# Editing a minibinder against a START-like domain protein

The target is a START-like domain-containing protein from Spirosomataceae.

Target sequence: MTKHKFVTEFPFKTSPKVLFNYINSAGGLQQWFANHVSIDSDQNYIFEWDETLHKATHVSRPGKSARFDFLDADEGNSLEFKLILGELDGSTYLRISDTSDNDDDDELQDLWEGLISDLKDIVGG

Starting binder sequence: SEEERDERQKRDIGPNFLIFLNRLRRKGKVDAAEAEAMIAAMEAAAGSADAMREQFREFREEFR

Folding the sequences together gives this model.
Amino acid sequence: MTKHKFVTEFPFKTSPKVLFNYINSAGGLQQWFANHVSIDSDQNYIFEWDETLHKATHVSRPGKSARFDFLDADEGNSLEFKLILGELDGSTYLRISDTSDNDDDDELQDLWEGLISDLKDIVGG
Amino acid sequence: SEEERDERQKRDIGPNFLIFLNRLRRKGKVDAAEAEAMIAAMEAAAGSADAMREQFREFREEFR
């Protein structure tokens, strides 16, 4: 089964420092991305959506990016959140790289737009 | 095994749909009975990637 990489970006008015807390911590991700997020004894992240649990390894570049490589049934799927400073407008951009079996870019864009809308409500843009 | 088939069928409706559904429930857009009906619709379509894609597209249009 071939994995497909989807990349999208969203501008934010909030600082990269504030935004990084919401993409690189269990408590932050739990506010917008998943119903529940915890870290197990092996330092893996466990995401819950609608009573299903999804485990991923976690790698962080402090202040820059967070990467999650999913395990078990989700093996081969990954998410990367990267903070980018827009030189022309000074905005912070969040780049999302979503690798999965899903090759429907319209579906993925719709999904991320909804999730990011919720995150913007929390952080003030 | 039957357990393995059950887990595979649940995964066949896809994590993206589950993420979408979780967002709707968090926002109060659907209740538990509505969510179960949506899951059942996706499970009914799970035998075909095209059918699943179309069903999920219809839900995204409904709640746009």

All structures and binding effects described here come from computer prediction, not laboratory measurement.

1. In our computational screen, R64N is predicted to weaken binding relative to the starting design, our first reference. R64, the binder's last residue, forms a salt bridge with D110 on a target helix. Asparagine is shorter and uncharged, and it finds no lasting partner, so losing that charge pair is the likely cost. R64 stays.

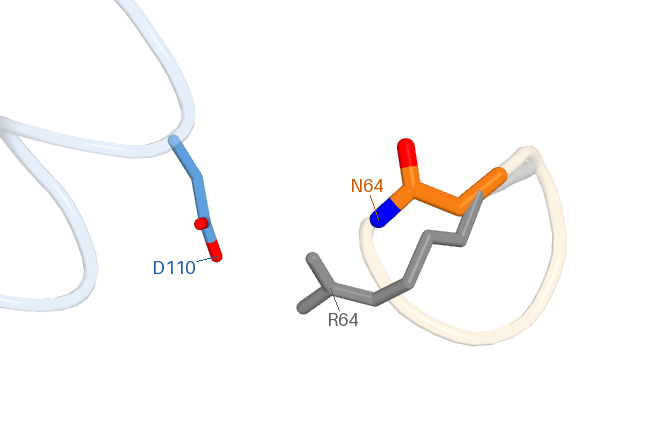
R64N near target D110, with the old side chain in gray, the new one in orange and target residues in blue. These views use one predicted model apiece and draw its polar contacts as dashes; some don't hold up in repeat predictions, and the text doesn't count them.

2. I'd call G14Y a big winner for predicted binding. Neither residue makes a steady target contact from this spot in the binder's first helix. Elsewhere, binder R5 and R8 gain salt bridges to target D103 and D101, while binder R23 loses its packing against target D118. Glycine is a poor helix former, so replacing it may steady the helix and help seat its early turns. This variant becomes the reference.

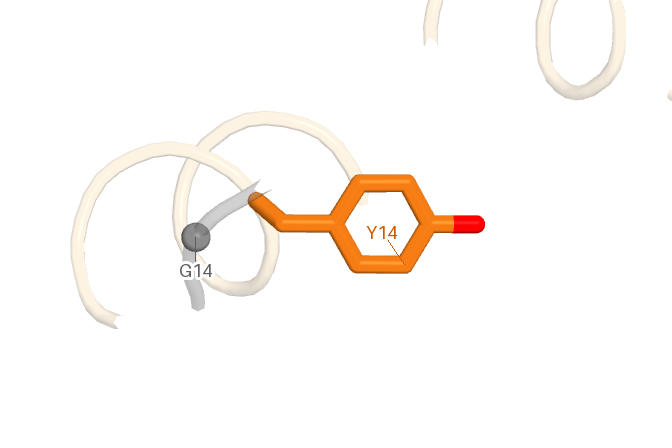
G14Y, with no target residue close enough to be drawn.

3. Modelled binding by the F56L variant falls far behind the reference. Leucine, like phenylalanine, rests against target E107 from the binder's third helix. However, binder R60 loses its contact with E107, and both R60 and R64 lose their salt bridges to target D110. The broad aromatic ring may position this end of the helix in a way leucine cannot. F56 stays.

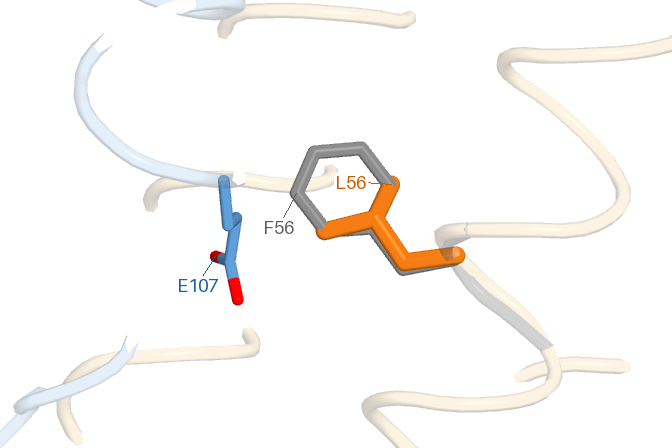
F56L beside target E107.

4. R60M is predicted to weaken binding sharply. In the binder's third helix, R60 lies against target E107 and pairs with target D110. Methionine touches D110 but has no charge to offer it. Binder N16 also loses its hydrogen bond to E107, although binder R53 gains one to target N102. A greasy side chain seems a poor substitute on this acidic surface, and R60 stays.

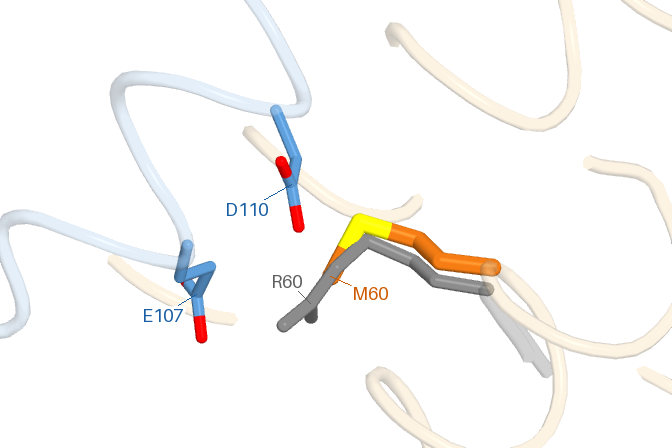
R60M with target E107 and D110.

5. I'd call L18H with E43R a winner for predicted binding. In the binder's first helix, L18 touches target D50 and T52, whereas histidine keeps only D50. Position 43, in the second helix, has no steady target contact before or after. Binder Q9 and D12 gain hydrogen bonds to the target backbone at D101 and N102, while packing against target H54, N35 and L115 is lost. Histidine may suit the polar surroundings, and E43R makes the binder more positive opposite an acidic site, but neither edit can take the credit alone. Both enter the new reference.

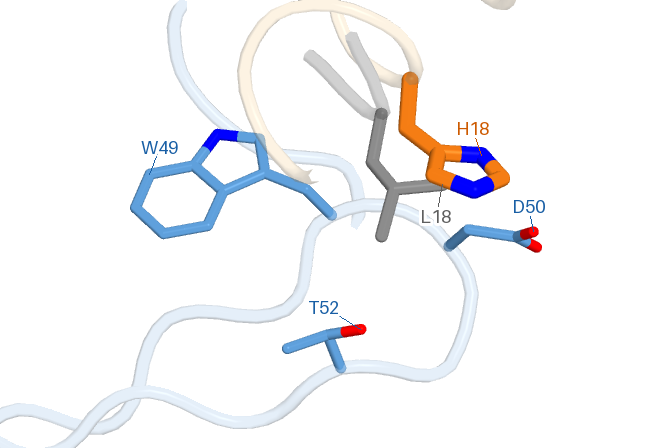
L18H with target W49, D50 and T52.

6. Computed binding by the F59W and F63Y variant resembles that of the reference. Both positions are in the binder's third helix, and neither engages the target with the old ring or the new one. These aromatic swaps appear to be tolerated away from the interface, but they are not kept.

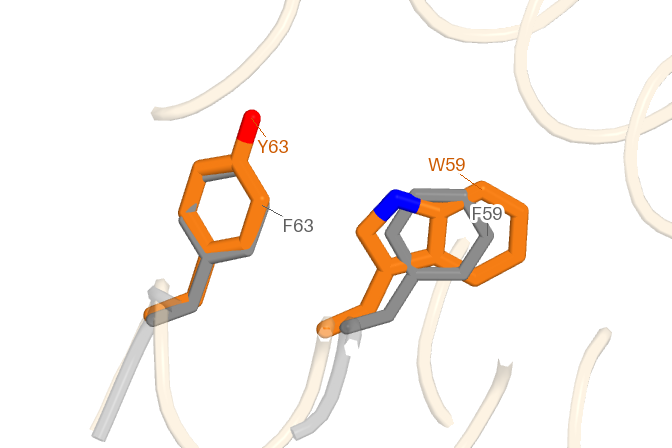
F59W and F63Y, with no target residue near enough to be shown.

7. Our screen predicts that K29L leaves binding about the same. This binder loop position makes no steady target contact as lysine or leucine, which probably explains why its charge is dispensable. A new hydrogen bond from binder Y14 to target E51 brings no clear benefit. The reference is unchanged.

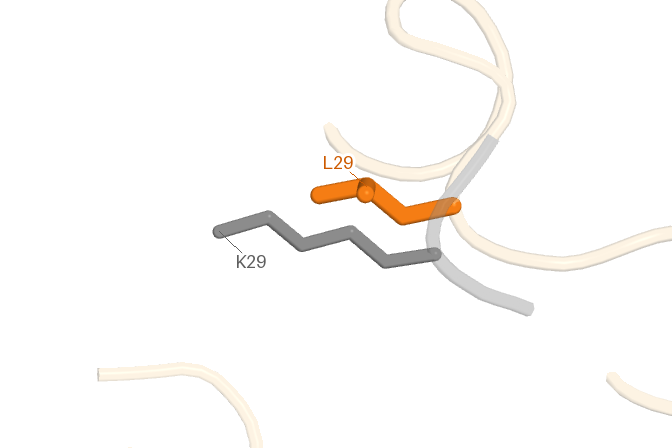
K29L, with no target residue within drawing distance.

8. I'd call R60K a heavy loser for predicted binding. Arginine lies against target E107 and D110 and forms a salt bridge with the latter, but lysine only grazes them. Binder D12 and R53 also lose their packing against target S100 and D104. As methionine fared badly too, the site seems to need more than either length or charge alone, perhaps arginine's flat, hydrogen-bonding guanidinium tip. R60 stays.

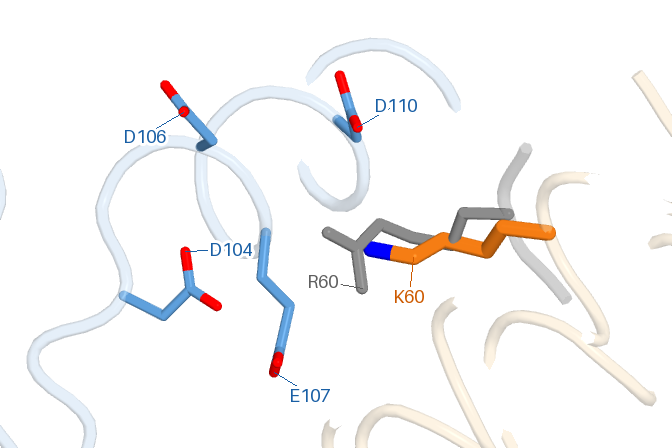
R60K among target D104, D106, E107 and D110.

9. Predicted binding by the H18L and K27R variant trails the reference by a wide margin. Both edits are in the binder's first helix. Leucine restores the contact with target T52, and R27 forms salt bridges with target D118 and D121, where lysine hardly reached D118. Meanwhile, binder R26 loses its bridge to D118, and binder D12 loses its hydrogen bond to the backbone of target N102. That bond arrived with L18H and E43R, which hints that H18 matters, but K27R could also be responsible. Neither edit is kept.

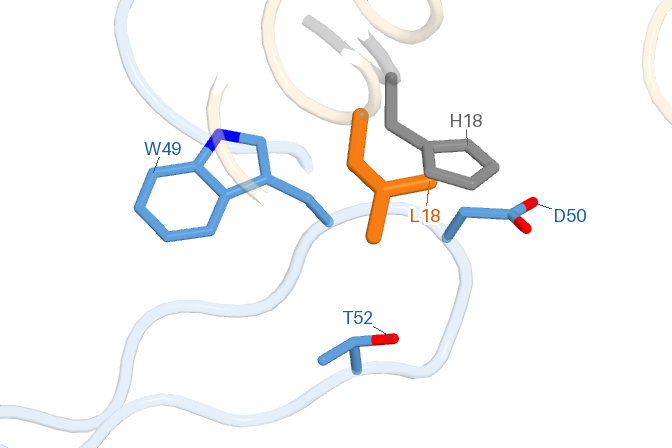
H18L with target W49, D50 and T52.

10. In the screen, I19F is predicted to weaken binding greatly. From the binder's first helix, I19 sits in a hydrophobic patch formed by target W49, L111 and L115. Phenylalanine keeps these partners and also reaches target F33 and A34, while binder D12 loses contact with target S100. The ring may be too bulky, shifting the helix even as it touches more of the target. I19 stays.

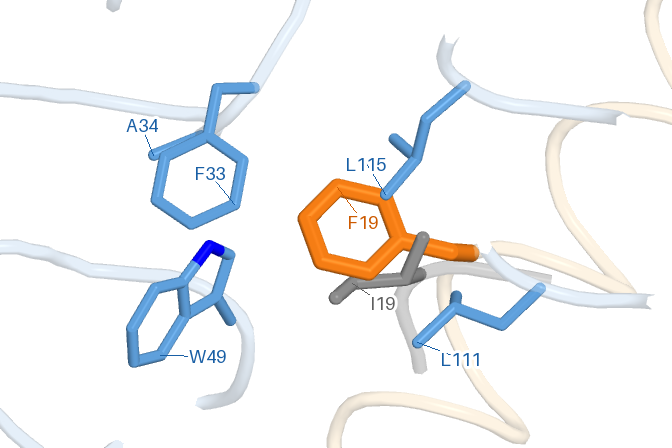
I19F among target F33, A34, W49, L111 and L115.

11. I'd rate R8K with R23T a major loser for predicted binding. The two arginines hold distant parts of the binder's first helix to the target. R8 forms a salt bridge with target D101, while R23 pairs with target D118 and hydrogen bonds to the backbone of target G114. Both replacements merely brush the surface. A new bridge from binder R11 to target D74 apparently cannot compensate, though the damage can't be divided between the edits. Both arginines stay.

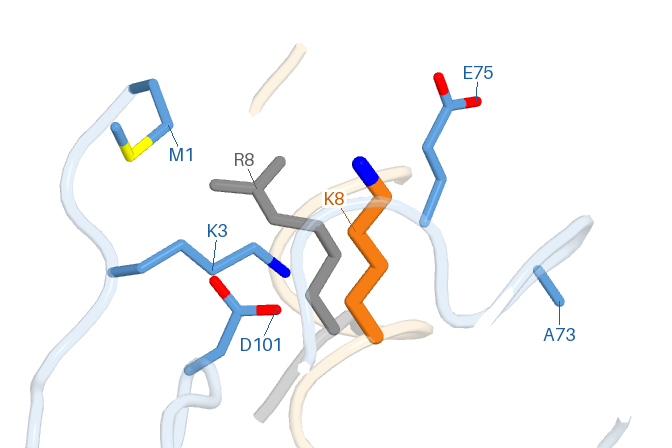
R8K with target M1, K3, A73, E75 and D101.

12. Modelled binding by the R57Y variant roughly matches the reference. R57, in the binder's third helix, forms a salt bridge with D104 in a target loop, and tyrosine makes no lasting contact. Binder R53 also stops packing against D104, while binder R23 gains contact with target L115. This salt bridge appears expendable, but the edit offers no clear gain and is dropped.

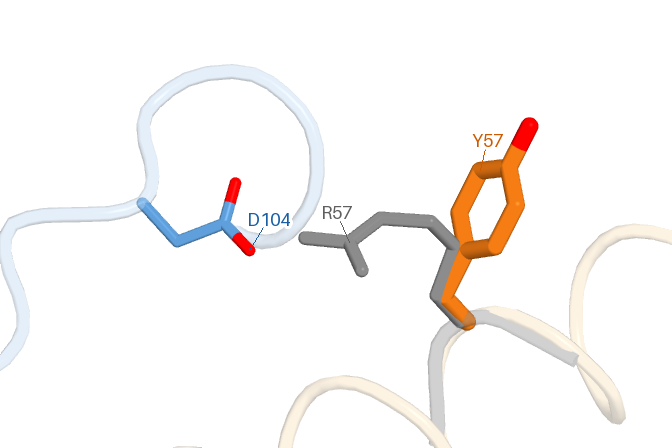
R57Y near target D104.

13. R5A with D12H is predicted to weaken binding severely. Early in the binder's first helix, R5 touches target M1, a contact alanine loses. D12 hydrogen bonds to target N77 and to the backbone of target D101 and N102, and it rests against target S100. Histidine keeps the N77 bond and touches D101, but loses the backbone bonds. Aspartate may fit this loop well despite the negative charges nearby, although R5A could share the blame. Neither edit is kept.

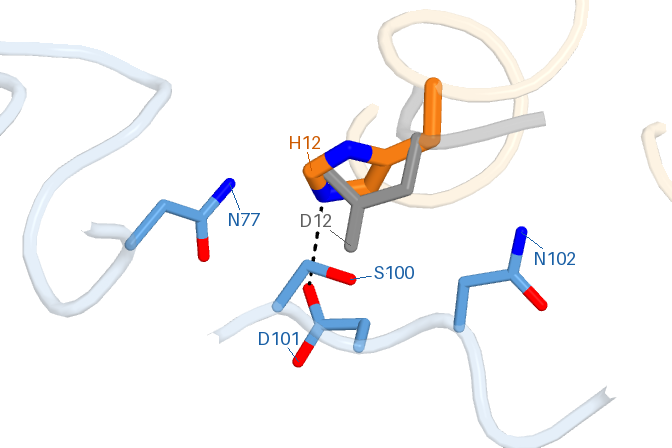
D12H with target N77, S100, D101 and N102.

14. I'd call F56N a big loser for predicted binding. Asparagine trades the ring's packing against target E107 for a hydrogen bond to it. Binder N16 loses its own bond to E107, and binder Q9 and D12 lose backbone bonds to target D101 and N102. Together with the leucine result, this suggests that the position needs a broad ring, even opposite an acidic residue. F56 stays.

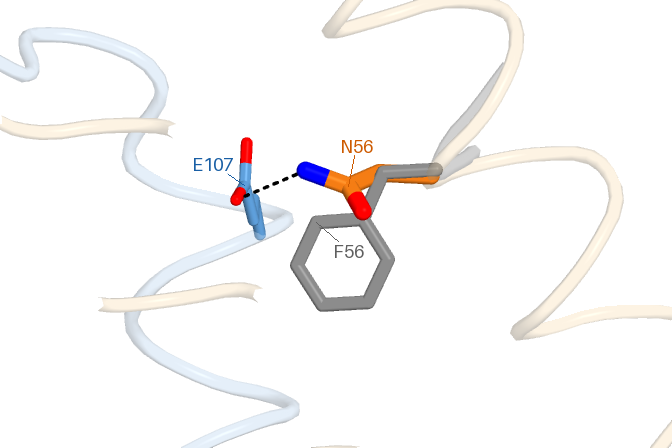
F56N beside target E107.

15. Computed binding by the R60I variant lags far behind the reference. Isoleucine touches target D110 but gives up the salt bridge and the contact with target E107. As with methionine, the hydrogen bond from binder N16 to E107 disappears. None of the replacements so far reproduces arginine's pairing with D110, which plausibly explains all their losses. R60 stays.

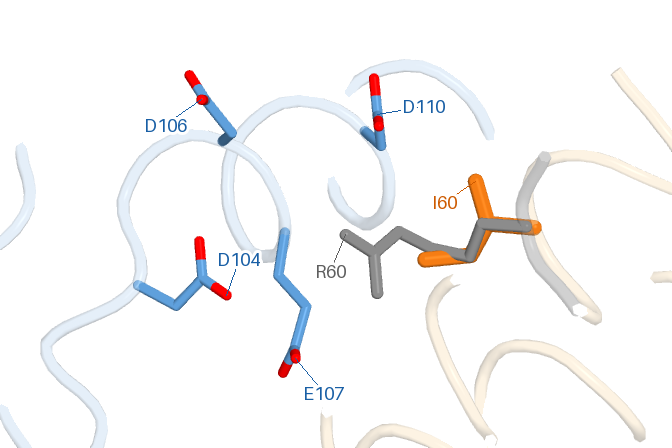
R60I among target D104, D106, E107 and D110.

16. Our screen predicts little change in binding from R11T with P15K, both in the binder's first helix. Threonine loses R11's contact with target A73, while lysine keeps proline's contact with target W49 and adds target H54. Binder R26 exchanges its salt bridge to target D118 for backbone hydrogen bonds at target Q30 and Q31. These positions may be permissive, or the effects may cancel. The reference stands.

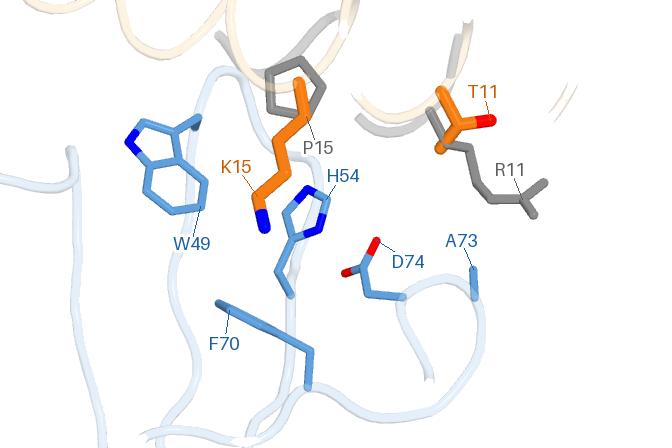
P15K and R11T with target W49, H54, F70, A73 and D74.

17. I'd judge N16S a heavy loser for predicted binding. From the binder's first helix, N16 hydrogen bonds to target E107 and rests against target L111. Serine is also polar, but seems too short to do either job properly. Binder D12 loses its bond to the backbone of target N102, and binder R60 its packing against target D110. N16 stays.

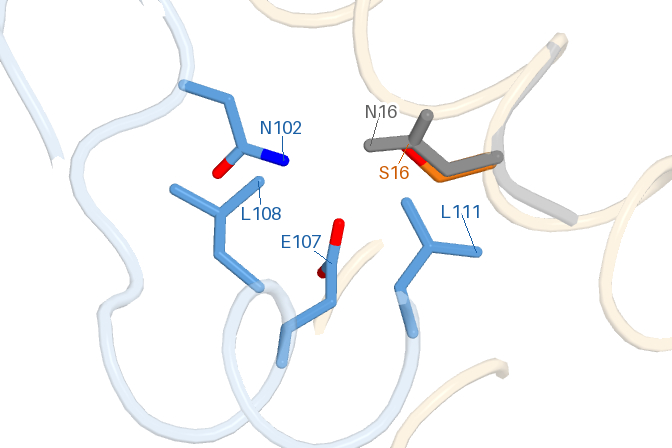
N16S with target N102, E107, L108 and L111.

18. Predicted binding by the K27F variant trails that of the reference. Late in the binder's first helix, lysine and phenylalanine both make only glancing contact with target D118, and binder R11 gains a salt bridge to target D74. The contacts don't explain the decline, though removing a positive charge near an acidic patch may contribute. K27 stays.

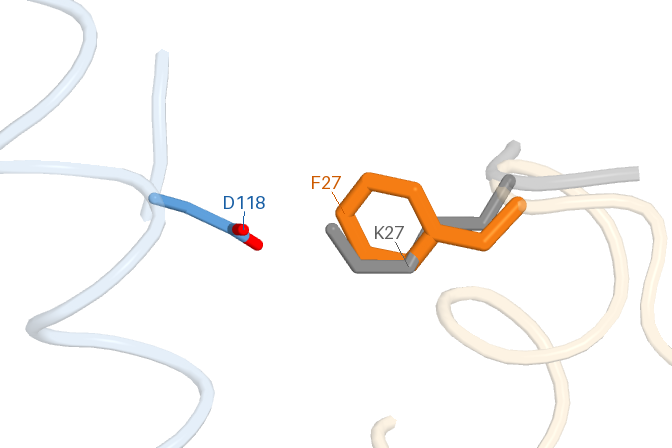
K27F near target D118.

The best design overall is variant 5, which carries G14Y, L18H and E43R. It is predicted to bind far better than the starting design, and its modelled interface is a confident one.

Final binder sequence: SEEERDERQKRDIYPNFHIFLNRLRRKGKVDAAEAEAMIAAMRAAAGSADAMREQFREFREEFR

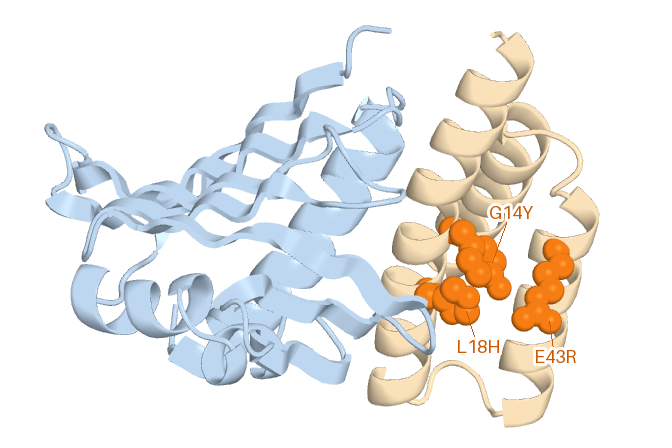
The final complex, with the target in pale blue, the binder in pale orange and side chains that differ from the start as orange spheres.

So what does this target want? The predictions favor a binder that fits a small hydrophobic patch closely and meets the surrounding acidic residues with well-placed polar side chains. In the first helix, that means a compact hydrophobic residue at binder I19 against target W49, L111 and L115, and an amide at binder N16 that reaches target E107. In the third helix, it means an aromatic ring at binder F56 against target E107, with arginine at binder R60 and, less critically, R64 to pair with target D110.

Binder R8, D12 and R23 also look worth keeping, with the arginines meeting target D101 and D118 and the aspartate bonding to the target's loop backbone, though each was changed only alongside another edit. The models prefer tyrosine to glycine at binder position 14, even without a steady contact, and they favor H18 and R43 as a pair. Binder positions 29 and 57 each tolerate the swap tried, as do the pairs 11 and 15, and 59 and 63.

The predictions argue against enlarging I19, shortening N16, removing the ring at F56, putting phenylalanine at position 27, or replacing R60, even with lysine. They also caution against judging an edit by the contacts it adds, since a new contact often comes with the loss of another elsewhere.